Changing a minibinder against a bacterial amino acid-binding protein

The target is a bacterial amino acid-binding protein: MKDICLVQNNRPSLLVDIGLTLGKVGVNIEGLSHSSVDELAIVHFLVEDVQVAVDALAEIGIESAVVSDVFVFDKDAENVTGKSGSFGQICNTLVEHNLTIKFGYPAENNRFVFGIDDIEKATELLSSVS

The starting binder has 90 residues: SEKERQQAKLERVYALYIDIAEKLARKLEKRGDYRQLENLEDIVEKIEEKYEESMEAGEEELAEMLPDFIREGFMDLAQILTDLIAAEAQ

This is the structural model for those sequences.
């Protein structure tokens, strides 16, 4: 899975157009973050079929999408779902080991997406899967 | 032609980046963030230089340059926007 990042004019139907366009080509948005300031919006979202998503967005004029690898943390697999303070502890572990969190957002099935500078190290620190 | 199609995409992305930069500049000026304004001006100059180089490239060179132009310009502008969004949340 990878993150797609968009910077676009902030318009009322932006998320509608992204969602319907990806839906038409069978791409599921597994998680999404939208923020804006004035006339500009930044959107991050998680997909499995990255090239299909990028091509579909290009057809509606969204041509500056940037793809990034991410660390996807599974709260259910790590037995931290619903535990207060656990998100802060996870982030503290990353920071204490000199990892930089560039962005983050929740994803389906109690996952959290981290844009981070060293995915292998994050995985070694926080994944119980060997 | 494929070169003409790639040049048209380059032109559209460049226009988008300049439009984004103008909106960022207005916001940064209003906030008095002159350090980021100076950084933005440097980024715009780099985007303009890369645009001119890419428009002069042959078909094979342009195909290699276009993805880099899109990614580099985007990453620089997106960082400033991300910082602005964070500052507005304060």
């Amino acid at each position: 899975m990878k993150d797609i990042c968009l910077v676009q004019n902030n318009r009322p139907s932006l998320l509608v157009d992204i969602g319907l366009t990806l839906g038409k080509v069978g791409v599921n948005i597994e998680g999404l973050s939208h923020s804006s300031v004035d006339e500009l919006a930044i959107v991050h979202f998680l997909v499995e079929d990255v090239q299909v998503a990028v091509d579909a967005l290009a057809e509606i004029g969204i041509e500056s999408a940037v793809v990034s690898d991410v660390f996807v943390f599974d709260k259910d697999a790590e037995n931290v779902t619903g535990k207060s303070g656990s998100f802060g502890q996870i982030c503290n572990t990353l920071v204490e080991h000199n990892l930089t969190i560039k962005f983050g957002y929740p994803a389906e099935n109690n996952r959290f997406v981290f844009g981070i500078d060293d995915i292998e190290k994050a995985t070694e620190l926080l994944s119980s899967v060997s | 032609s494929e070169k003409e199609r790639q040049q048209a995409k380059l032109e559209r992305v460049y226009a988008l980046y300049i439009d984004i930069a103008e909106k960022l500049a207005r916001k940064l000026e209003k906030r008095g963030d002159y350090r980021q304004l100076e950084n933005l001006e440097d980024i715009v100059e780099k985007i303009e230089e890369k645009y001119e180089e890419s428009m002069e490239a042959g078909e094979e060179e342009l195909a290699e340059m276009l993805p880099d132009f899109i990614r580099e310009g985007f990453m620089d502008l997106a960082q400033i926007l991300t910082d602005l969004i964070a500052a507005e949340a304060q």

All structures and binding effects described here are computed predictions, not measurements.

Q: In round 1, if the starting binder carried D19N and K23Y, would its predicted binding get stronger?

A: No, it would be expected to weaken. In binder helix 1, D19 only grazes target N9, while K23 hydrogen-bonds to N9 and lies against target E39 and L40. The variant has no reliable bound model, and neither change can be blamed alone. The starting design remains the parent, the best design so far, on which the next change is made.

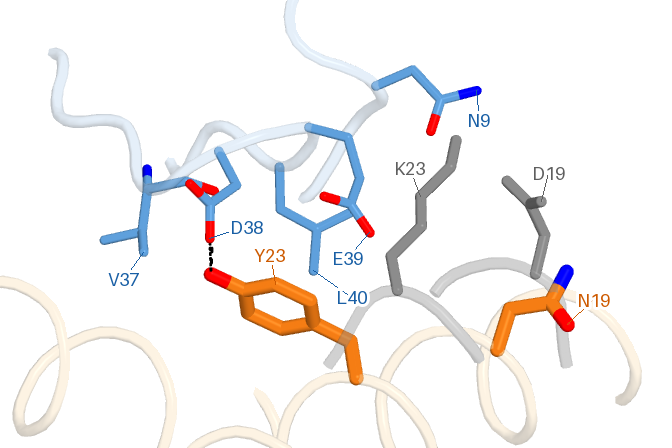
D19N and K23Y near target N9, E39 and L40, with old side chains gray, new ones orange and target residues blue. Here and below, any dashes link polar atoms that lie close in one sampled model; the text follows the consensus of the predictions, so the two can differ.

Q: What impact does V44A have on binding strength in round 2?

A: Predicted strength is essentially unaffected. Neither valine nor alanine at this helix 2 position keeps contact with the target, and the change is not retained.

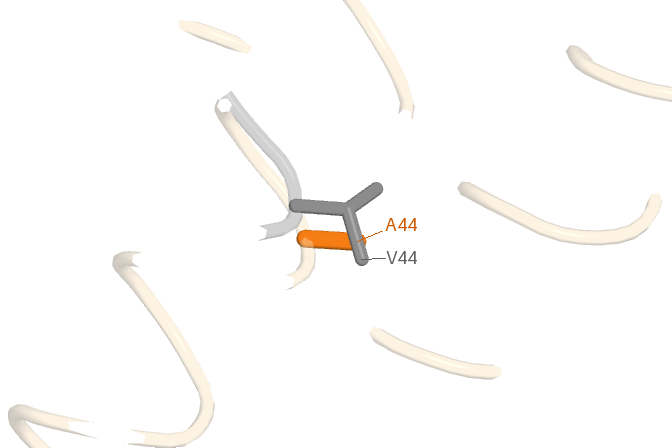
V44A, with no target residue near enough to show.

Q: Can I order round 3's I70Y and F74D without worrying about losing binding?

A: No, binding is predicted to drop. In binder helix 3, I70 rests on target S64, and F74 covers target C5, L6, V7, S64 and V66. The variant cannot be placed with confidence. A carboxylate probably suits this largely nonpolar patch poorly, though I70Y may contribute.

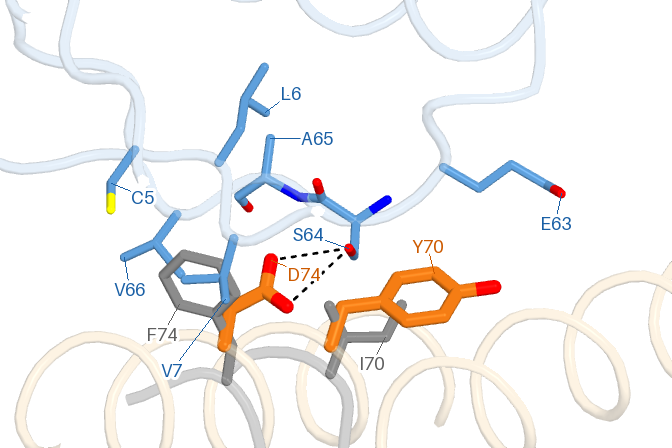
I70Y and F74D beside target C5 to V7 and E63 to V66.

Q: Is round 4's F74K variant predicted to bind more strongly?

A: No, it is predicted to bind more weakly. This change alone leaves no dependable bound structure. Lysine likely lacks the broad face that the ring lays on the target's strands, and its charge is costly to bury.

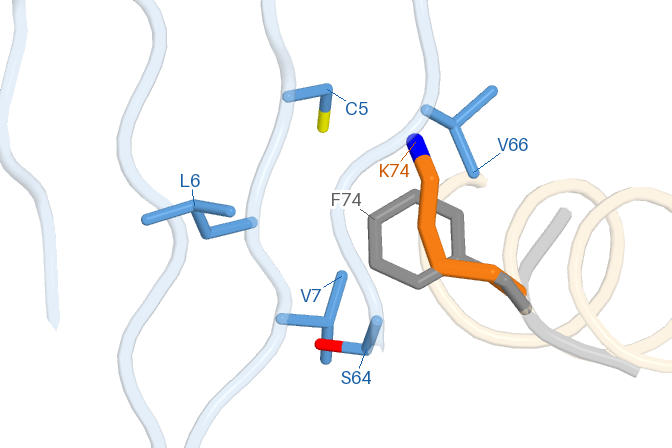
F74K beside target C5, L6, V7, S64 and V66.

Q: How would you characterise the impact of R71F on the bound state in round 5?

A: Its modelled stability is about the same. R71, in binder helix 3, hydrogen-bonds to the backbone of target V67, whereas F71 leans on target V66. Nonpolar contact may offset the lost bond. The parent stays.

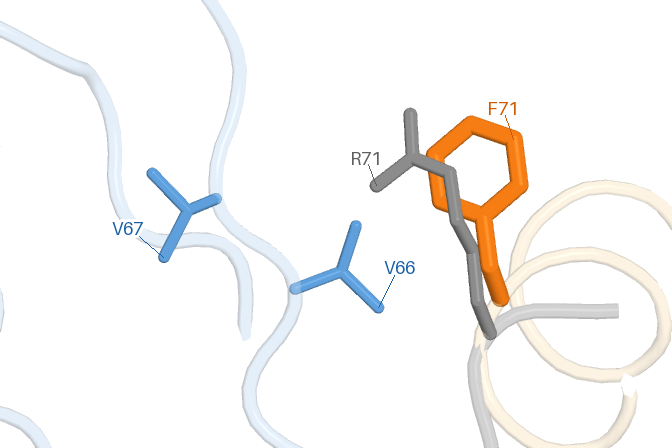
R71F beside target V66 and V67.

Q: If the binder carried K27A in round 6, would its binding get stronger?

A: Yes, it is predicted to get far stronger. K27, in binder helix 1, forms a salt bridge with target D38. A27 still touches D38, and binder K30 and R31 now both form salt bridges to it. Shortening the side chain plausibly lets these two neighbours reach the acid. Although binder I70 loses contact with target S64, this variant becomes the parent.

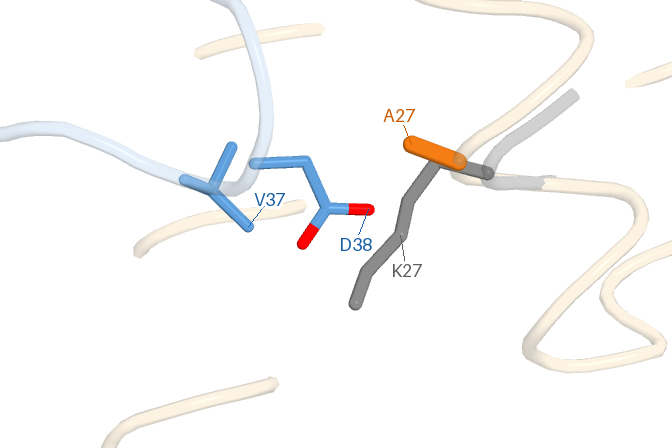
K27A beside target V37 and D38.

Q: What do Y34E and L81M do to binding strength in round 7?

A: Predicted strength decreases. Binder position 34, in helix 2, has no lasting target contact in either form. In helix 3, L81 sits on target V7 and L40, while M81 leaves V7 and meets target V37, L40, A41 and I42. That shift is the likelier cause, though the pair cannot prove it.

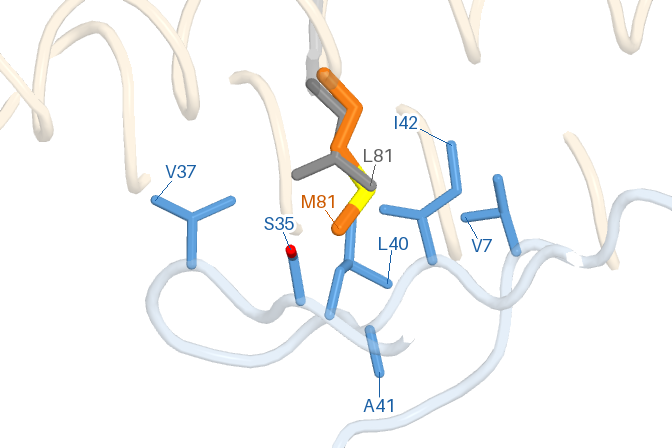
L81M among target V7, V37, L40, A41 and I42.

Q: Is L81M alone, in round 8, predicted to give stronger binding?

A: No, modelled binding is weaker, so Y34E is not needed for a loss. Methionine again gives up target V7 while reaching V37, A41 and I42. Touching more residues need not mean fitting better, and branched leucine probably fills this spot more snugly.

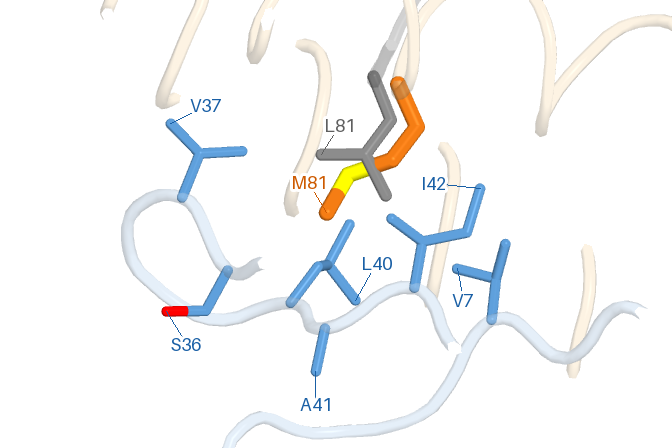
L81M with target V7, S36, V37 and L40 to I42.

Q: How does E41A affect the bound state in round 9?

A: Its computed stability is practically unaltered. Binder position 41 lies in helix 2 and does not steadily engage the target with or without its charge. The parent keeps E41.

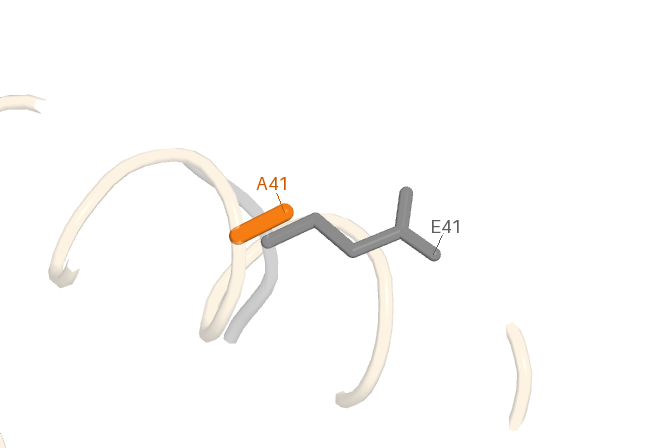
E41A, with no target residue within drawing range.

Q: If the binder carried E61G in round 10, would it bind more tightly?

A: No, predicted binding would stay about the same. This part of binder helix 3 makes no persistent target contact before or after, and the change is set aside.

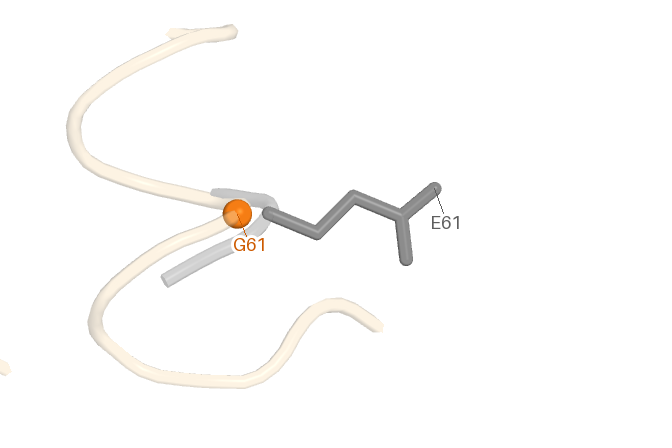
E61G, with no target residue close enough to appear.

Q: What is the impact of F74H and A78E on binding strength in round 11?

A: Predicted strength increases. In binder helix 3, H74 keeps a ring against target C5, L6 and V66 but releases V7. Where A78 scarcely reaches target V7 and I42, the longer E78 packs against both, probably through its methylene groups. Binder K9 and I70 also pick up target E63 and S64, respectively. The credit cannot be divided, and both changes join K27A in the parent.

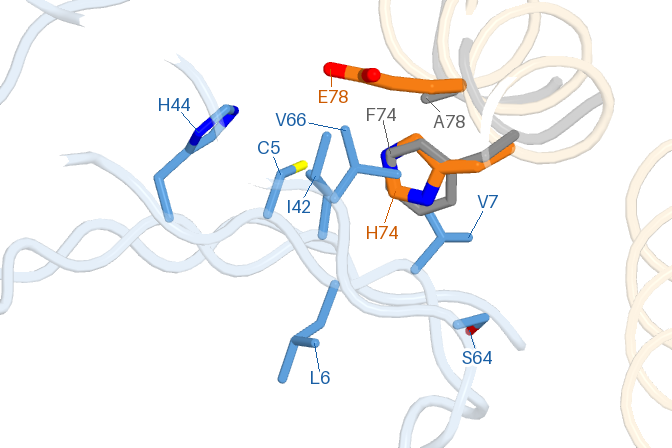
F74H and A78E near target C5, L6, V7, I42 and V66.

Q: Can I order round 12's K9V and E22K without risking binding?

A: Yes, binding is expected to hold steady. Both sit in binder helix 1, where V9 touches target E63 as K9 does, and position 22 has no regular target partner. The charge at 9 seems dispensable, but neither change is carried forward.

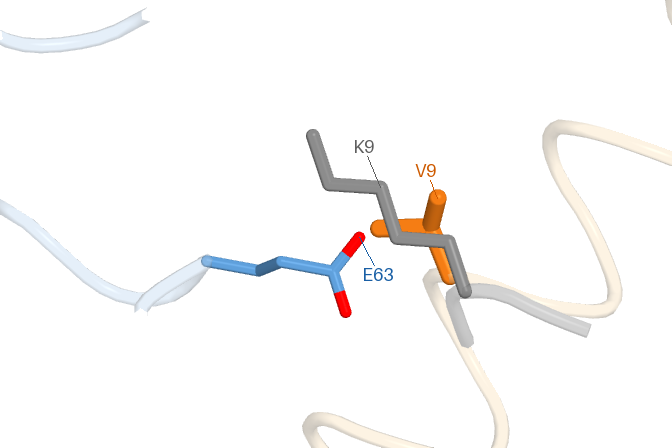
K9V beside target E63.

Q: Is round 13's variant, with H74Q and E88D, predicted to bind more strongly?

A: No, its predicted binding is weaker. Binder Q74 hydrogen-bonds to target S64 and the backbones of C5 and A65, but binder R71 loses its bond to target V67. D88, like E88, touches target V37. New hydrogen bonds must repay the cost of displacing water and may not make up for the ring, although E88D could share the blame.

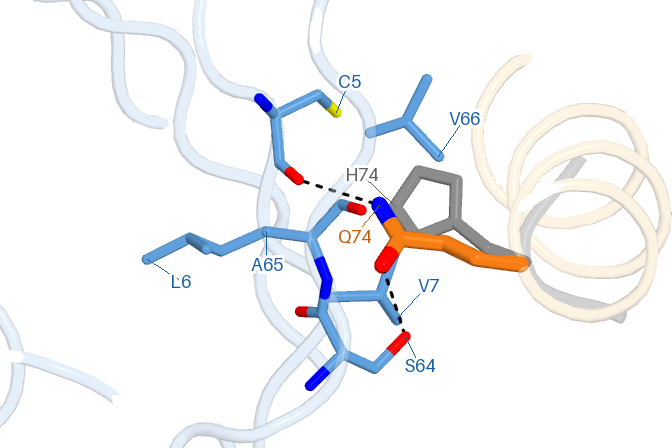
H74Q beside target C5 to V7 and S64 to V66.

Q: How would you characterise the effect of Y17F and E22K on the bound state in round 14?

A: It is predicted to be about as stable as before. Without its hydroxyl, binder residue 17 in helix 1 only brushes target S64, and K22 again finds no steady partner. The tyrosine's contact with S64 appears minor, and the parent stands.

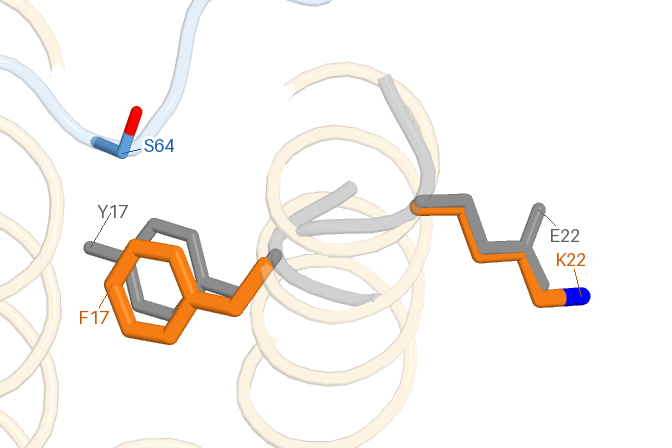
Y17F and E22K, shown with target S64.

Q: If the binder carried K9A and L77F in round 15, would binding strengthen?

A: No, it is predicted to weaken instead. Binder A9 hardly reaches target E63, which both lysine and valine contact. Position 77, in helix 3, has no steady target contact either way, yet neighbouring E78 loses target V7. The shorter residue at 9, an indirect shift from the bulkier F77, or both could be responsible.

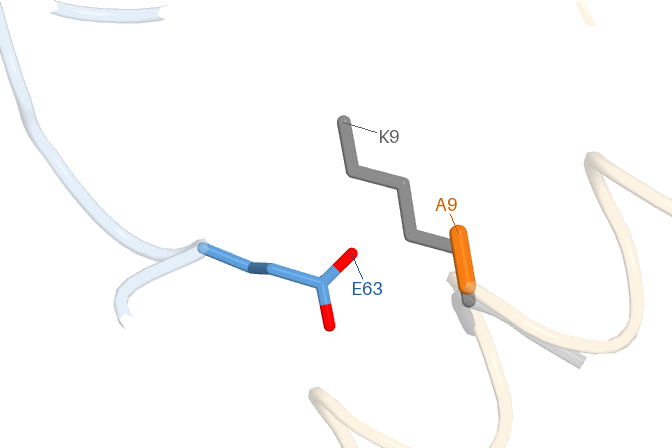
K9A beside target E63.

Q: What does E78M do to binding strength in round 16?

A: Computed strength decreases. Binder M78 keeps target V7 but loses I42, and binder L81 slips off V7. Glutamate is thus favored over a more hydrophobic residue here, perhaps because it reaches both target residues without disturbing L81.

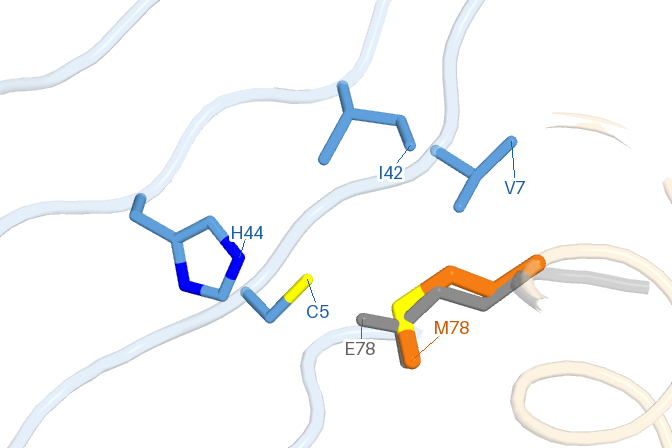
E78M near target C5, V7, I42 and H44.

Q: Can I order round 17's H74W and T82A without fear of losing binding?

A: Yes, predicted binding holds steady. Binder W74 rests on target V7, S64 and V66 and hydrogen-bonds to the E63 backbone, while T82A removes a faint contact with target I42. Binder K9, Y17 and I70 lose their contacts as others form, so gains and losses may cancel. The parent is kept.

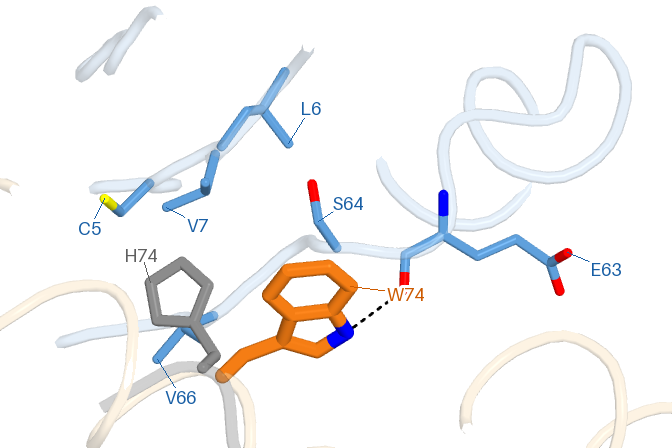
H74W beside target C5 to V7, E63, S64 and V66.

Q: Is round 18's variant, with R12K and I70L, predicted to bind more tightly?

A: No, it is modelled as the weaker binder. In binder helix 1, K12 preserves the salt bridge that R12 makes with target E63, but K9 loses touch with that residue. Binder L70 leaves target S64 and only skims V66. Both changes are chemically conservative, and either could account for the loss.

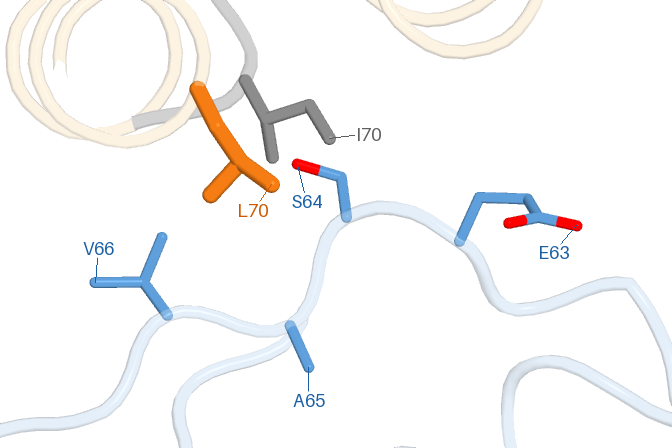
I70L beside target E63 to V66.

Q: How do E48N and L81A affect the bound state in round 19?

A: The modelled bound state is destabilised. Binder position 48, in helix 2, has no stable target contact before or after. A81 touches target I42 but gives up leucine's hold on V7 and L40. That is the probable cause, in keeping with L81M, although it is not isolated here.

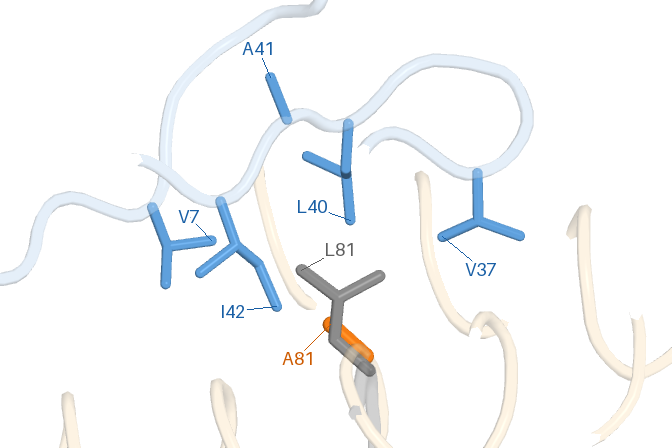
L81A among target V7, V37, L40, A41 and I42.

The best design carries K27A, F74H and A78E and is predicted to bind far better than the start: SEKERQQAKLERVYALYIDIAEKLARALEKRGDYRQLENLEDIVEKIEEKYEESMEAGEEELAEMLPDFIREGHMDLEQILTDLIAAEAQ

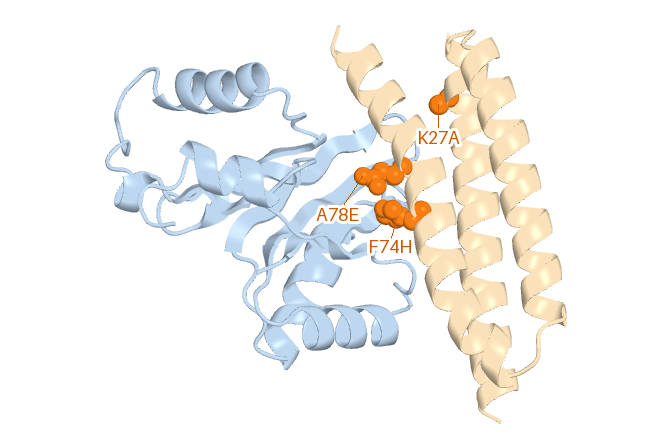
The final complex, with the target pale blue, the binder pale orange and the side chains from K27A, F74H and A78E as orange spheres.

Against this target, the predictions favor a binder that pairs positive charges with its acidic loops and fits closely over its nonpolar strand residues. Binder helix 1 supplies the charges: R12 meets target E63, R26 meets E39, and K30 and R31 meet D38, apparently given room by a small residue at binder position 27. Binder I20 and L24 add nonpolar contact with target L40, and K23 hydrogen-bonds to target N9.

On binder helix 3, the predictions favor an aromatic ring at 74, with histidine alongside glutamate at 78 in the best design, and leucine at 81 against target V7 and L40. They argue against lysine at 74 and methionine at 78 or 81. Aspartate or glutamine at 74, alanine at 81, tyrosine at 23 and replacements for I70 also look risky, though each appears only with a second change. The single changes away from the interface bring no predicted gain.